The target is a Na+-translocating membrane potential-generating system MpsC domain-containing protein from unclassified Anaerolineae; the sequence shown may be one domain of it.

Target sequence: MAAVDSQEQYADLAQALQEFWEAYTGVRPARVRVAAGARAIAVWLEKAISPAEQQMASTQAGSEILQELEKRILEQAKPHIQQLVDEAIQHKSILAEVHLDLATGNVLGFFQLE

The site is mostly helical. Its greasy part includes Ile65, Leu66, Leu69, Ile73 and Met56, and around it lie charged residues: Glu53, Glu64, Glu68 and Arg72. Ser50, Pro51 and Ala52 form one edge, and Ala23 to Val27 another.

The binder is a 64-residue minibinder that meets this site with two helices, here called helix 1 and helix 2. Every structure and every outcome below is a computed prediction; nothing has been measured in an assay. Each trial alters the running best, which at first is the starting design.

Starting binder: MIDYEKLRKGFKKWYKKEYKRIQKKEGKDVDSEEFLYHLEWRADIAFEVYLDFLEEYERRKRGR

Predicted complex (target, then binder):
């Protein structure tokens, strides 16, 4: 019973995250994946940074600036991502960690439930 | 004494020019309202980062 539309529930979350990230950053991820367990949910946004950012990050100096730039964007975005996750699972998460891999452009979020 | 407003204007002009150049090559409409809105927002954050790095560098060059 509880799992009847869980695939649709995660599909809706994936779409909401994709739309949020694009509205917030101007970059539409190529795909958003969601994996949920009993006490945790993981989300990842594939290709969540622009070609400009990846190219500008290819130099040593650009890499340092872009790493910090994306970190600050991620910290600003984290509570919004957490809110979308909490709404989708109808539960408040108690730990939210969000990380960016600048080389691949993937963003990974991990959220633990109370 | 650094003129931060002049520095900000110069840095953001350079950042936006480079960002536009690359995205235009990728086929983006670099004159759209949505693009320019996000570019301005992104350039503001990039300048804050640049300024933090510059201030740290100058602190270290003075040996303190």
């Amino acid at each position: 019973m509880a799992a009847v539309d869980s695939q649709e529930q995660y599909a809706d979350l994936a779409q909401a995250l994709q739309e949020f990230w694009e509205a917030y950053t101007g970059v539409r991820p190529a795909r958003v994946r969601v994996a949920a367990g009993a006490r945790a949910i993981a989300v990842w946004l594939e290709k969540a940074i622009s070609p400009a950012e990846q190219q500008m990050a290819s130099t040593q100096a650009g890499s340092e600036i872009l790493q910090e730039l994306e970190k600050r964007i991620l910290e600003q975005a984290k509570p919004h991502i957490q809110q979308l996750v909490d709404e989708a699972i109808q539960h408040k998460s108690i730990l939210a960690e969000v990380h960016l891999d600048l080389a691949t452009g993937n963003v990974l979020g991990f959220f633990q439930l109370e | 004494m650094i003129d931060y407003e002049k520095l900000r204007k110069g840095f953001k002009k350079w950042y936006k020019k480079e960002y536009k150049r690359i995205q235009k090559k990728e086929g983006k409409d670099v004159d759209s309202e949505e693009f320019l809105y996000h570019l301005e927002w992104r350039a503001d954050i990039a300048f804050e980062v640049y300024l933090d790095f510059l201030e740290e560098y100058e602190r270290r060059k003075r040996g303190r």

## Trial 1

The swaps are leucine in place of Glu26, glutamate in place of Leu36, phenylalanine in place of His38 and arginine in place of Lys61. The variant scores far below the starting design, which stays the running best. In that design, binder His38 hydrogen-bonds through its side chain to the backbone of target Ala23 and lies against Thr25 and Gly26, while Glu26 rests on target Pro51. Leu36 and Lys61 have no steady contact with the target. The model finds no reliable placement for the variant. Phenylalanine cannot replace the histidine's hydrogen bond, which may contribute, but the four swaps are not separated.

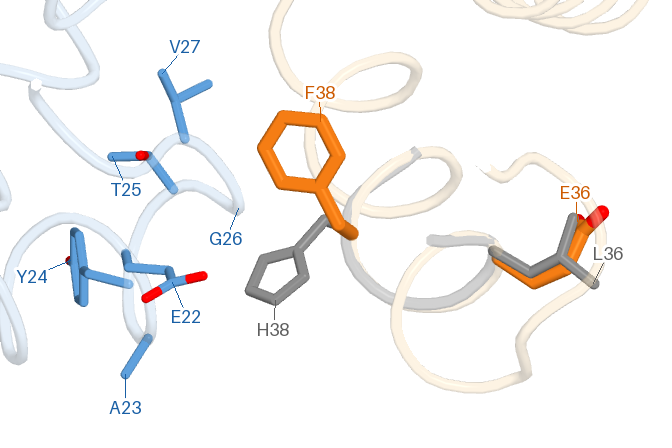
Phenylalanine in place of His38 and glutamate in place of Leu36, laid onto the earlier design's pose, with the old side chains gray, the new ones orange and target residues Glu22 to Val27 blue. Only one of the repeated predictions is pictured each time, with dashes for its possible hydrogen bonds; only those that persist from model to model count as bonds in the text.

## Trial 2

Phenylalanine goes in place of Tyr15, lysine in place of Arg42 and glutamate in place of Asp52. Together they are predicted to strengthen binding by a large margin, and the variant becomes the running best. On helix 1, Tyr15 touches only target Met56; Phe15 touches Met56, Leu66 and Leu69. On helix 2, Lys42 keeps the salt bridge to target Glu53 but loses the one to Glu70, and Glu52 keeps the salt bridge to target Arg72. A less polar ring plausibly suits the greasy surface at position 15, though the trial does not show which swap matters most.

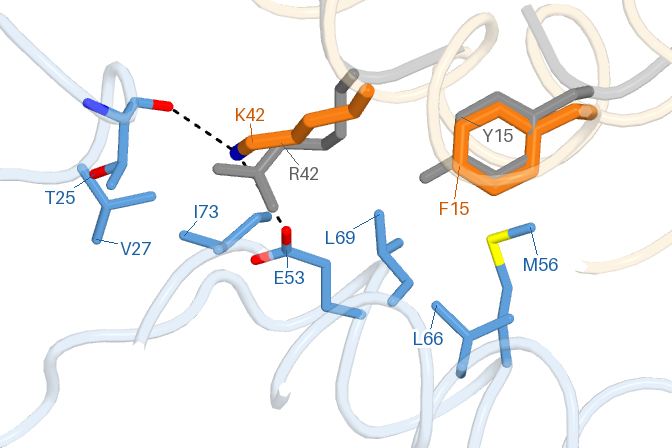
Lysine in place of Arg42 and phenylalanine in place of Tyr15, near target residues Glu53, Met56, Leu66 and Leu69.

## Trial 3

The single swap is leucine in place of Glu52, on helix 2. It is predicted to be strongly harmful, so the running best is unchanged. Glu52 forms a salt bridge with target Arg72, whereas Leu52 only grazes that residue. Binder Phe15 also loses its contact with target Leu66, while Tyr19 gains a hydrogen bond to target Glu53. The likeliest reason is charge: leucine cannot pair with an arginine.

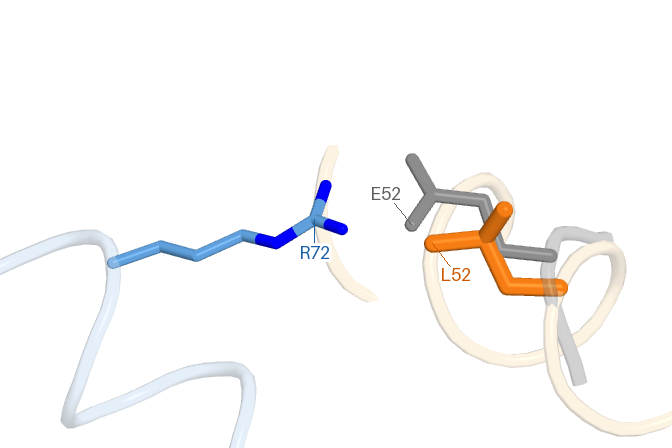
Leucine in place of Glu52, beside target Arg72.

## Trial 4

Isoleucine goes in place of Val49, on helix 2. The model sees this as neutral, and the running best stays. Val49 lies against target Ile65, Glu68 and Arg72; Ile49 keeps all three and adds Leu69. Elsewhere, binder Trp41 loses touch with target Tyr24 and Ile45 with Arg72. The small gain in greasy contact may be offset by these losses.

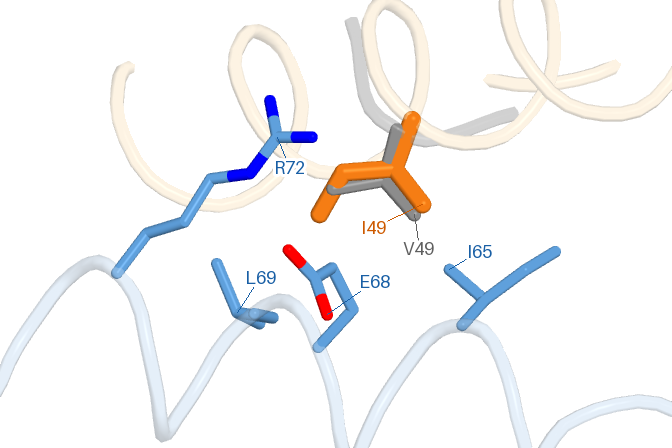
Isoleucine in place of Val49, near target residues Ile65, Glu68, Leu69 and Arg72.

## Trial 5

Three swaps come together: glutamate in place of Gln23, arginine in place of Glu26 and methionine in place of Glu52. The variant is less likely to bind, by the model, and is not carried forward. On helix 1, Glu23 keeps the hydrogen bond to the backbone of target Ala52 and gains one to Ser50, and Arg26 still rests on target Pro51. On helix 2, Met52 merely brushes Glu68 and Arg72, and the salt bridge to Arg72 is gone. That lost charge pairing is a plausible cause, in line with trial 3, but the other two swaps are not cleared.

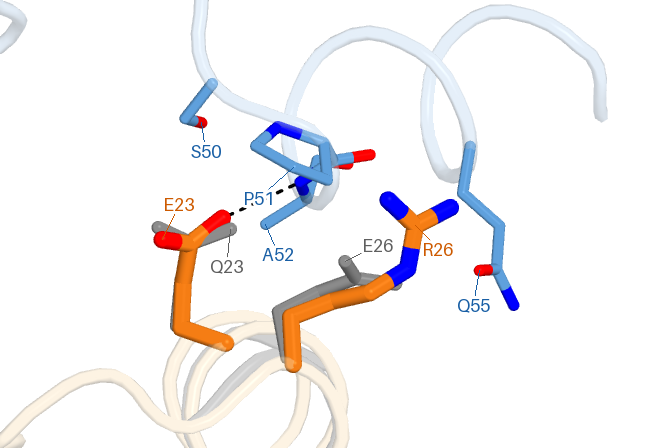
Glutamate in place of Gln23 and arginine in place of Glu26, near target residues Ser50, Pro51, Ala52 and Gln55.

## Trial 6

Leucine replaces Phe11, tryptophan goes in place of Ile45 and leucine in place of Phe53. This combination is predicted to be highly deleterious, and the running best stands. Before the swaps, binder Phe11 lies against target Ile65, Ile45 against Leu69 and Arg72, and Phe53 against Glu64 and Ile65. Afterwards the model has no dependable pose to read. Tryptophan is much larger than isoleucine and may not fit at position 45, but the blame cannot be assigned.

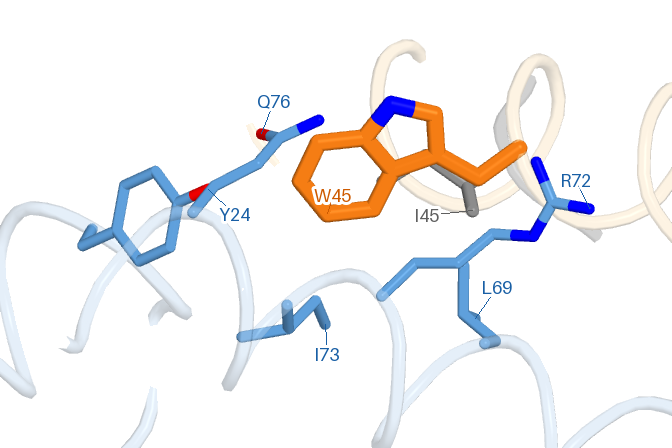
Tryptophan in place of Ile45, near target residues Tyr24, Leu69, Arg72, Ile73 and Gln76.

## Trial 7

The swaps are leucine in place of Glu18, glutamate in place of Tyr19, arginine in place of Lys42 and phenylalanine in place of Glu48. Binding is predicted to weaken greatly, and the running best is kept. In it, Tyr19 hydrogen-bonds to target Ser50 and lies against Ala52, Glu53 and Met56; Glu18 also touches Met56, Lys42 pairs with Glu53, and Glu48 just reaches Arg72. The variant's placement is unreliable. A glutamate at position 19 would bring negative charge towards target Glu53, a possible reason among several. Arginine at 42 is a less likely one, since the starting design carries it.

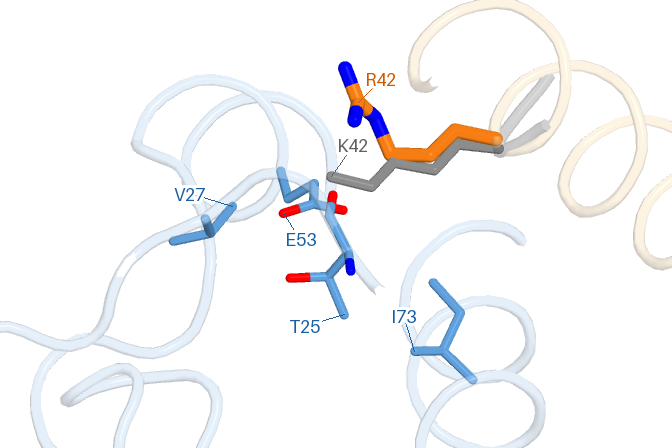
Arginine in place of Lys42, laid onto the earlier design's pose, near target residues Thr25, Val27, Glu53 and Ile73.

## Trial 8

Lysine goes in place of Tyr19, serine in place of Ile22, asparagine in place of Gln23 and tryptophan in place of Glu52. The result scores far below the running best, which remains. The first three positions hold the edge of the site formed by target Ser50 to Met56: Ile22 lies against Pro51, Ala52 and Gln55, and Gln23 hydrogen-bonds to the backbone of Ala52. Glu52 pairs with Arg72. No trustworthy pose emerges for the variant. Serine offers far less greasy surface than isoleucine, and tryptophan has no charge for Arg72; either could contribute.

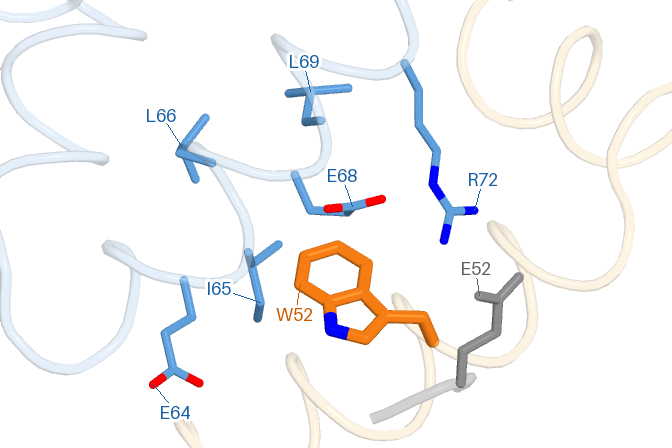
Tryptophan in place of Glu52, laid onto the earlier design's pose, near target residues Glu64, Ile65, Leu66, Glu68, Leu69 and Arg72.

## Trial 9

Here lysine alone goes in place of Phe53, on helix 2. The swap is predicted to be helpful, and the variant becomes the running best. Phe53 lies against target Glu64 and Ile65; Lys53 only skims Glu64. Binder Tyr19 gains a hydrogen bond to target Glu53. Positive charge near the acidic Glu64 and Glu68 may suit this spot better than an aromatic ring, although the contacts themselves are thinner and do not settle the matter.

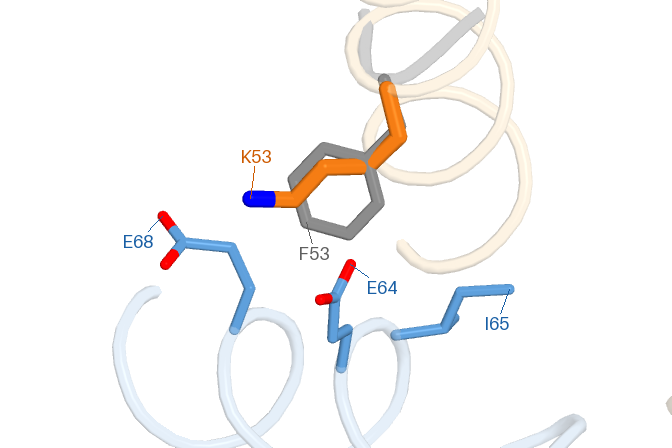
Lysine in place of Phe53, near target residues Glu64, Ile65 and Glu68.

## Trial 10

Isoleucine replaces Val30, methionine goes in place of Trp41 and asparagine in place of Asp44. The model rates the trio as about even with the running best, which is retained. Val30 and Asp44 have no steady contact with the target before or after. Trp41 lies against target Tyr24 and Ile73, while Met41 scarcely reaches Tyr24. The contacts lost at position 41 would suggest a penalty, and they do not explain why none appears.

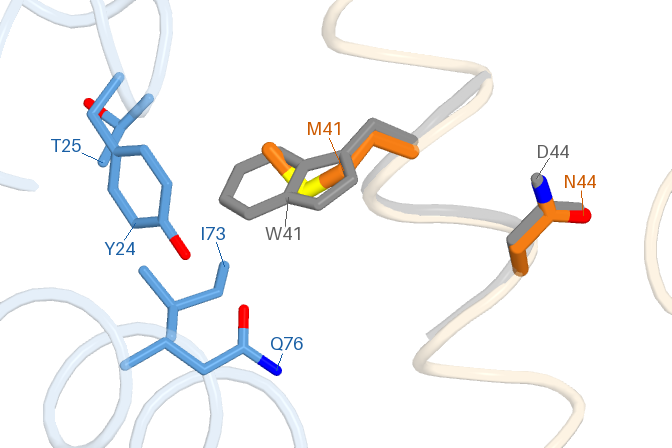
Methionine in place of Trp41 and asparagine in place of Asp44, near target residues Tyr24, Thr25, Ile73 and Gln76.

## Trial 11

Leucine goes in place of Ile45, on helix 2. This is predicted to be harmless but no improvement, so the running best holds. Both side chains lie against target Leu69 and Arg72, though binder Trp41 loses its contact with Tyr24. The two residues are alike in size and greasiness, which probably accounts for the tie.

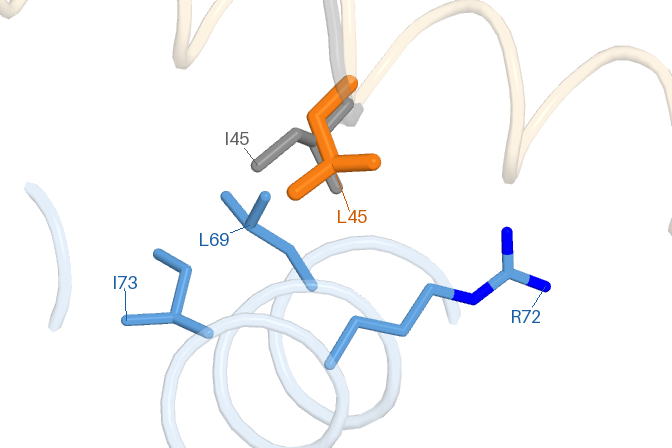
Leucine in place of Ile45, near target residues Leu69, Arg72 and Ile73.

## Trial 12

Glycine goes in place of Tyr50, on helix 2. The variant scores below the running best and is dropped. Tyr50 lies against target Ile65, which Gly50 hardly meets. With no side chain, glycine leaves that greasy residue less covered, a likely reason for the loss.

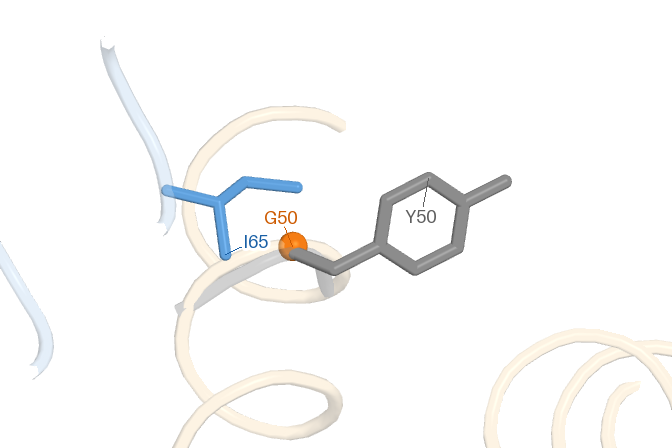
Glycine in place of Tyr50, beside target Ile65.

## Trial 13

The swaps are valine in place of Glu18, leucine in place of Tyr19 and aspartate in place of Glu34. Together they are predicted to be severely harmful, and the running best is unchanged. Glu18 touches target Met56, and Tyr19 hydrogen-bonds to both Ser50 and Glu53; Glu34 has no steady contact. The variant has no pose that can be trusted. Leucine cannot make the tyrosine's hydrogen bonds, which may be part of the cause.

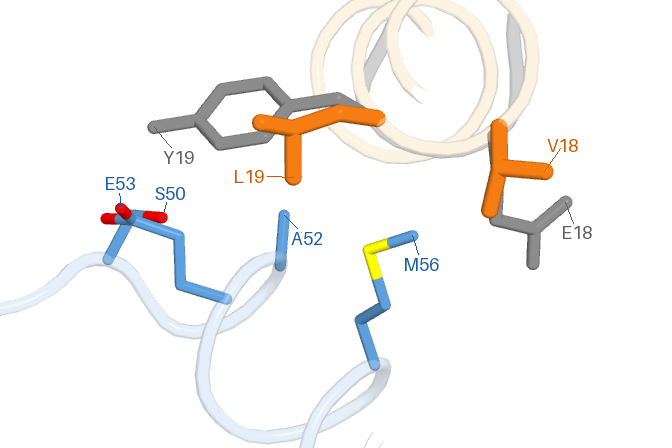
Leucine in place of Tyr19 and valine in place of Glu18, near target residues Ser50, Ala52, Glu53 and Met56.

## Trial 14

Leucine again goes in place of Tyr19, now with valine in place of Ile22, glutamine in place of Ala46 and isoleucine in place of Val49. By the model this variant is much less likely to bind, and the running best stays. Tyr19 and Ile22 both serve the Ser50 to Met56 edge of the target, and Ala46 sits close to Ile65 and Leu69. Once more the pose is unreliable. The loss of tyrosine's hydrogen bonds is a candidate reason; isoleucine at 49 is a weaker one, being neutral alone in trial 4.

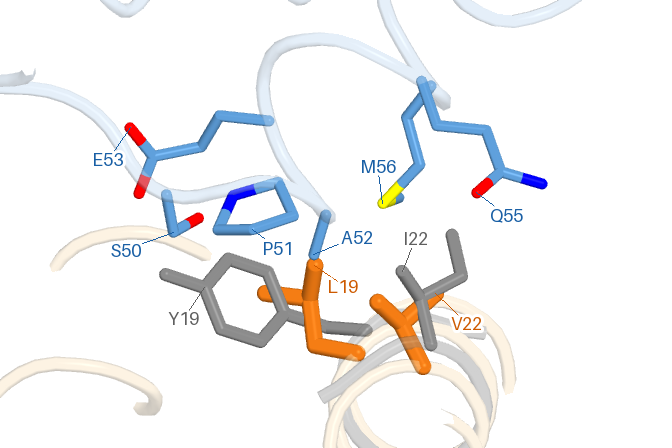
Leucine in place of Tyr19 and valine in place of Ile22, laid onto the earlier design's pose, near target residues Ser50 to Glu53, Gln55 and Met56.

## Trial 15

Valine goes in place of Leu39, on helix 2. The predicted effect is neutral, and the running best is kept. Neither side chain has a steady contact with the target, which fits the lack of change.

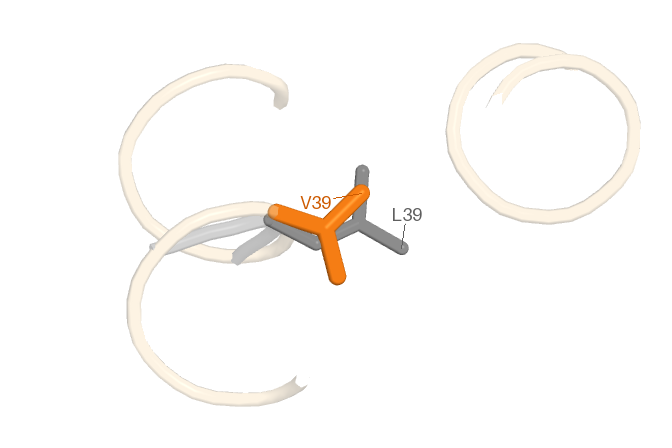
Valine in place of Leu39, with no target residue close enough to be drawn.

## Trial 16

Glycine goes in place of Met1, arginine in place of Tyr4, proline in place of Glu33 and isoleucine in place of Val49. The set is predicted to be beneficial, and the variant becomes the running best. Positions 1, 4 and 33 have no steady contact with the target before or after. Ile49 keeps the contacts of Val49 with target Ile65, Glu68 and Arg72 and adds Leu69. That extra greasy contact may help, but the same swap alone is neutral in trial 4, so the source of the gain stays open.

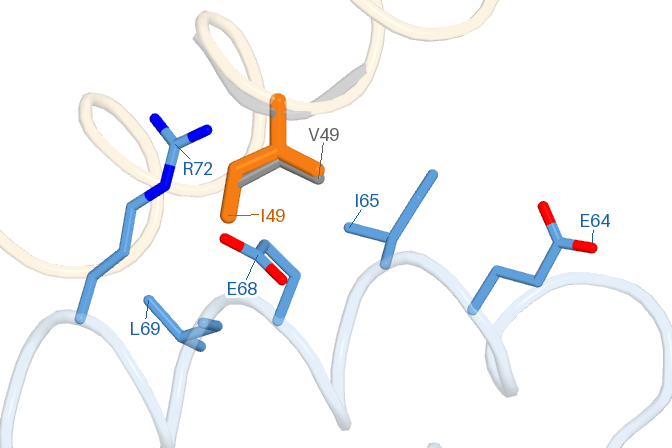
Isoleucine in place of Val49, near target residues Glu64, Ile65, Glu68, Leu69 and Arg72.

## Trial 17

Phenylalanine goes in place of Ala46, on helix 2. It is predicted to weaken binding greatly, so the running best is not replaced. Ala46 only skirts target Ile65 and Leu69, while Phe46 lies against Ile65 and Leu66. In exchange, binder Phe11 loses Ile65, and Phe15 loses Leu66 and Leu69. The large ring probably crowds out neighbours that already cover this greasy surface.

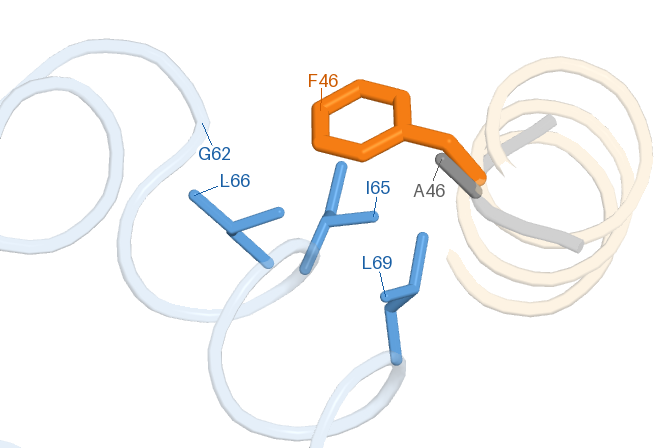
Phenylalanine in place of Ala46, near target residues Gly62, Ile65, Leu66 and Leu69.

## The overall best

The variant from trial 16 is the overall best, and it is predicted to bind far better than the starting design.

Final binder: GIDREKLRKGFKKWFKKEYKRIQKKEGKDVDSPEFLYHLEWKADIAFEIYLEKLEEYERRKRGR

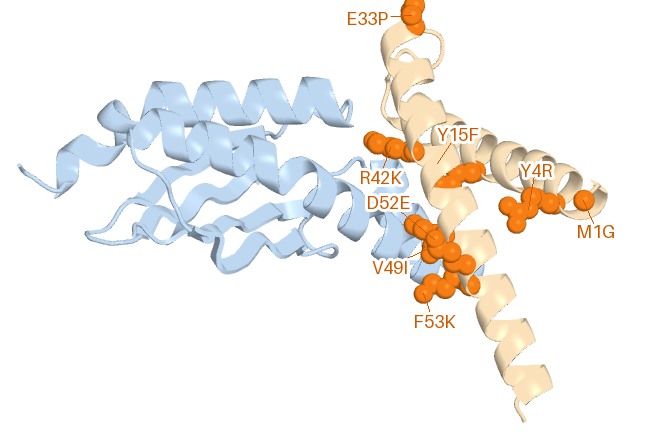
The whole final complex, with the target pale blue, the binder pale orange and the side chains that differ from the start shown as orange spheres.

## What this target wants from a binder

The predictions favor a greasy centre with matched charges around it. Facing target Met56, Ile65, Leu66 and Leu69, helix 1 carries phenylalanine at 11 and 15, and helix 2 carries isoleucine at 45 and 49 and tyrosine at 50. Leucine serves equally well at 45 and valine nearly as well at 49, but glycine at 50 is worse. Position 46 should stay small, since phenylalanine there is strongly disfavored.

The clearest charge lesson is at position 52, where an acid pairs with target Arg72: leucine alone is badly disfavored, and the groups containing methionine or tryptophan also fail. Lysine at 53, near target Glu64, is favored over phenylalanine. At 42, lysine or arginine can pair with target Glu53.

Along target Ser50 to Met56, the best design uses Tyr19, Ile22 and Gln23. Every group that replaces Tyr19 fares far worse, which argues for keeping it, though it is never tested alone. His38, bonded to the backbone of target Ala23, deserves the same caution. What to avoid, then, is uncharged residues facing Arg72, bulk at 46 and bare helix over Ile65.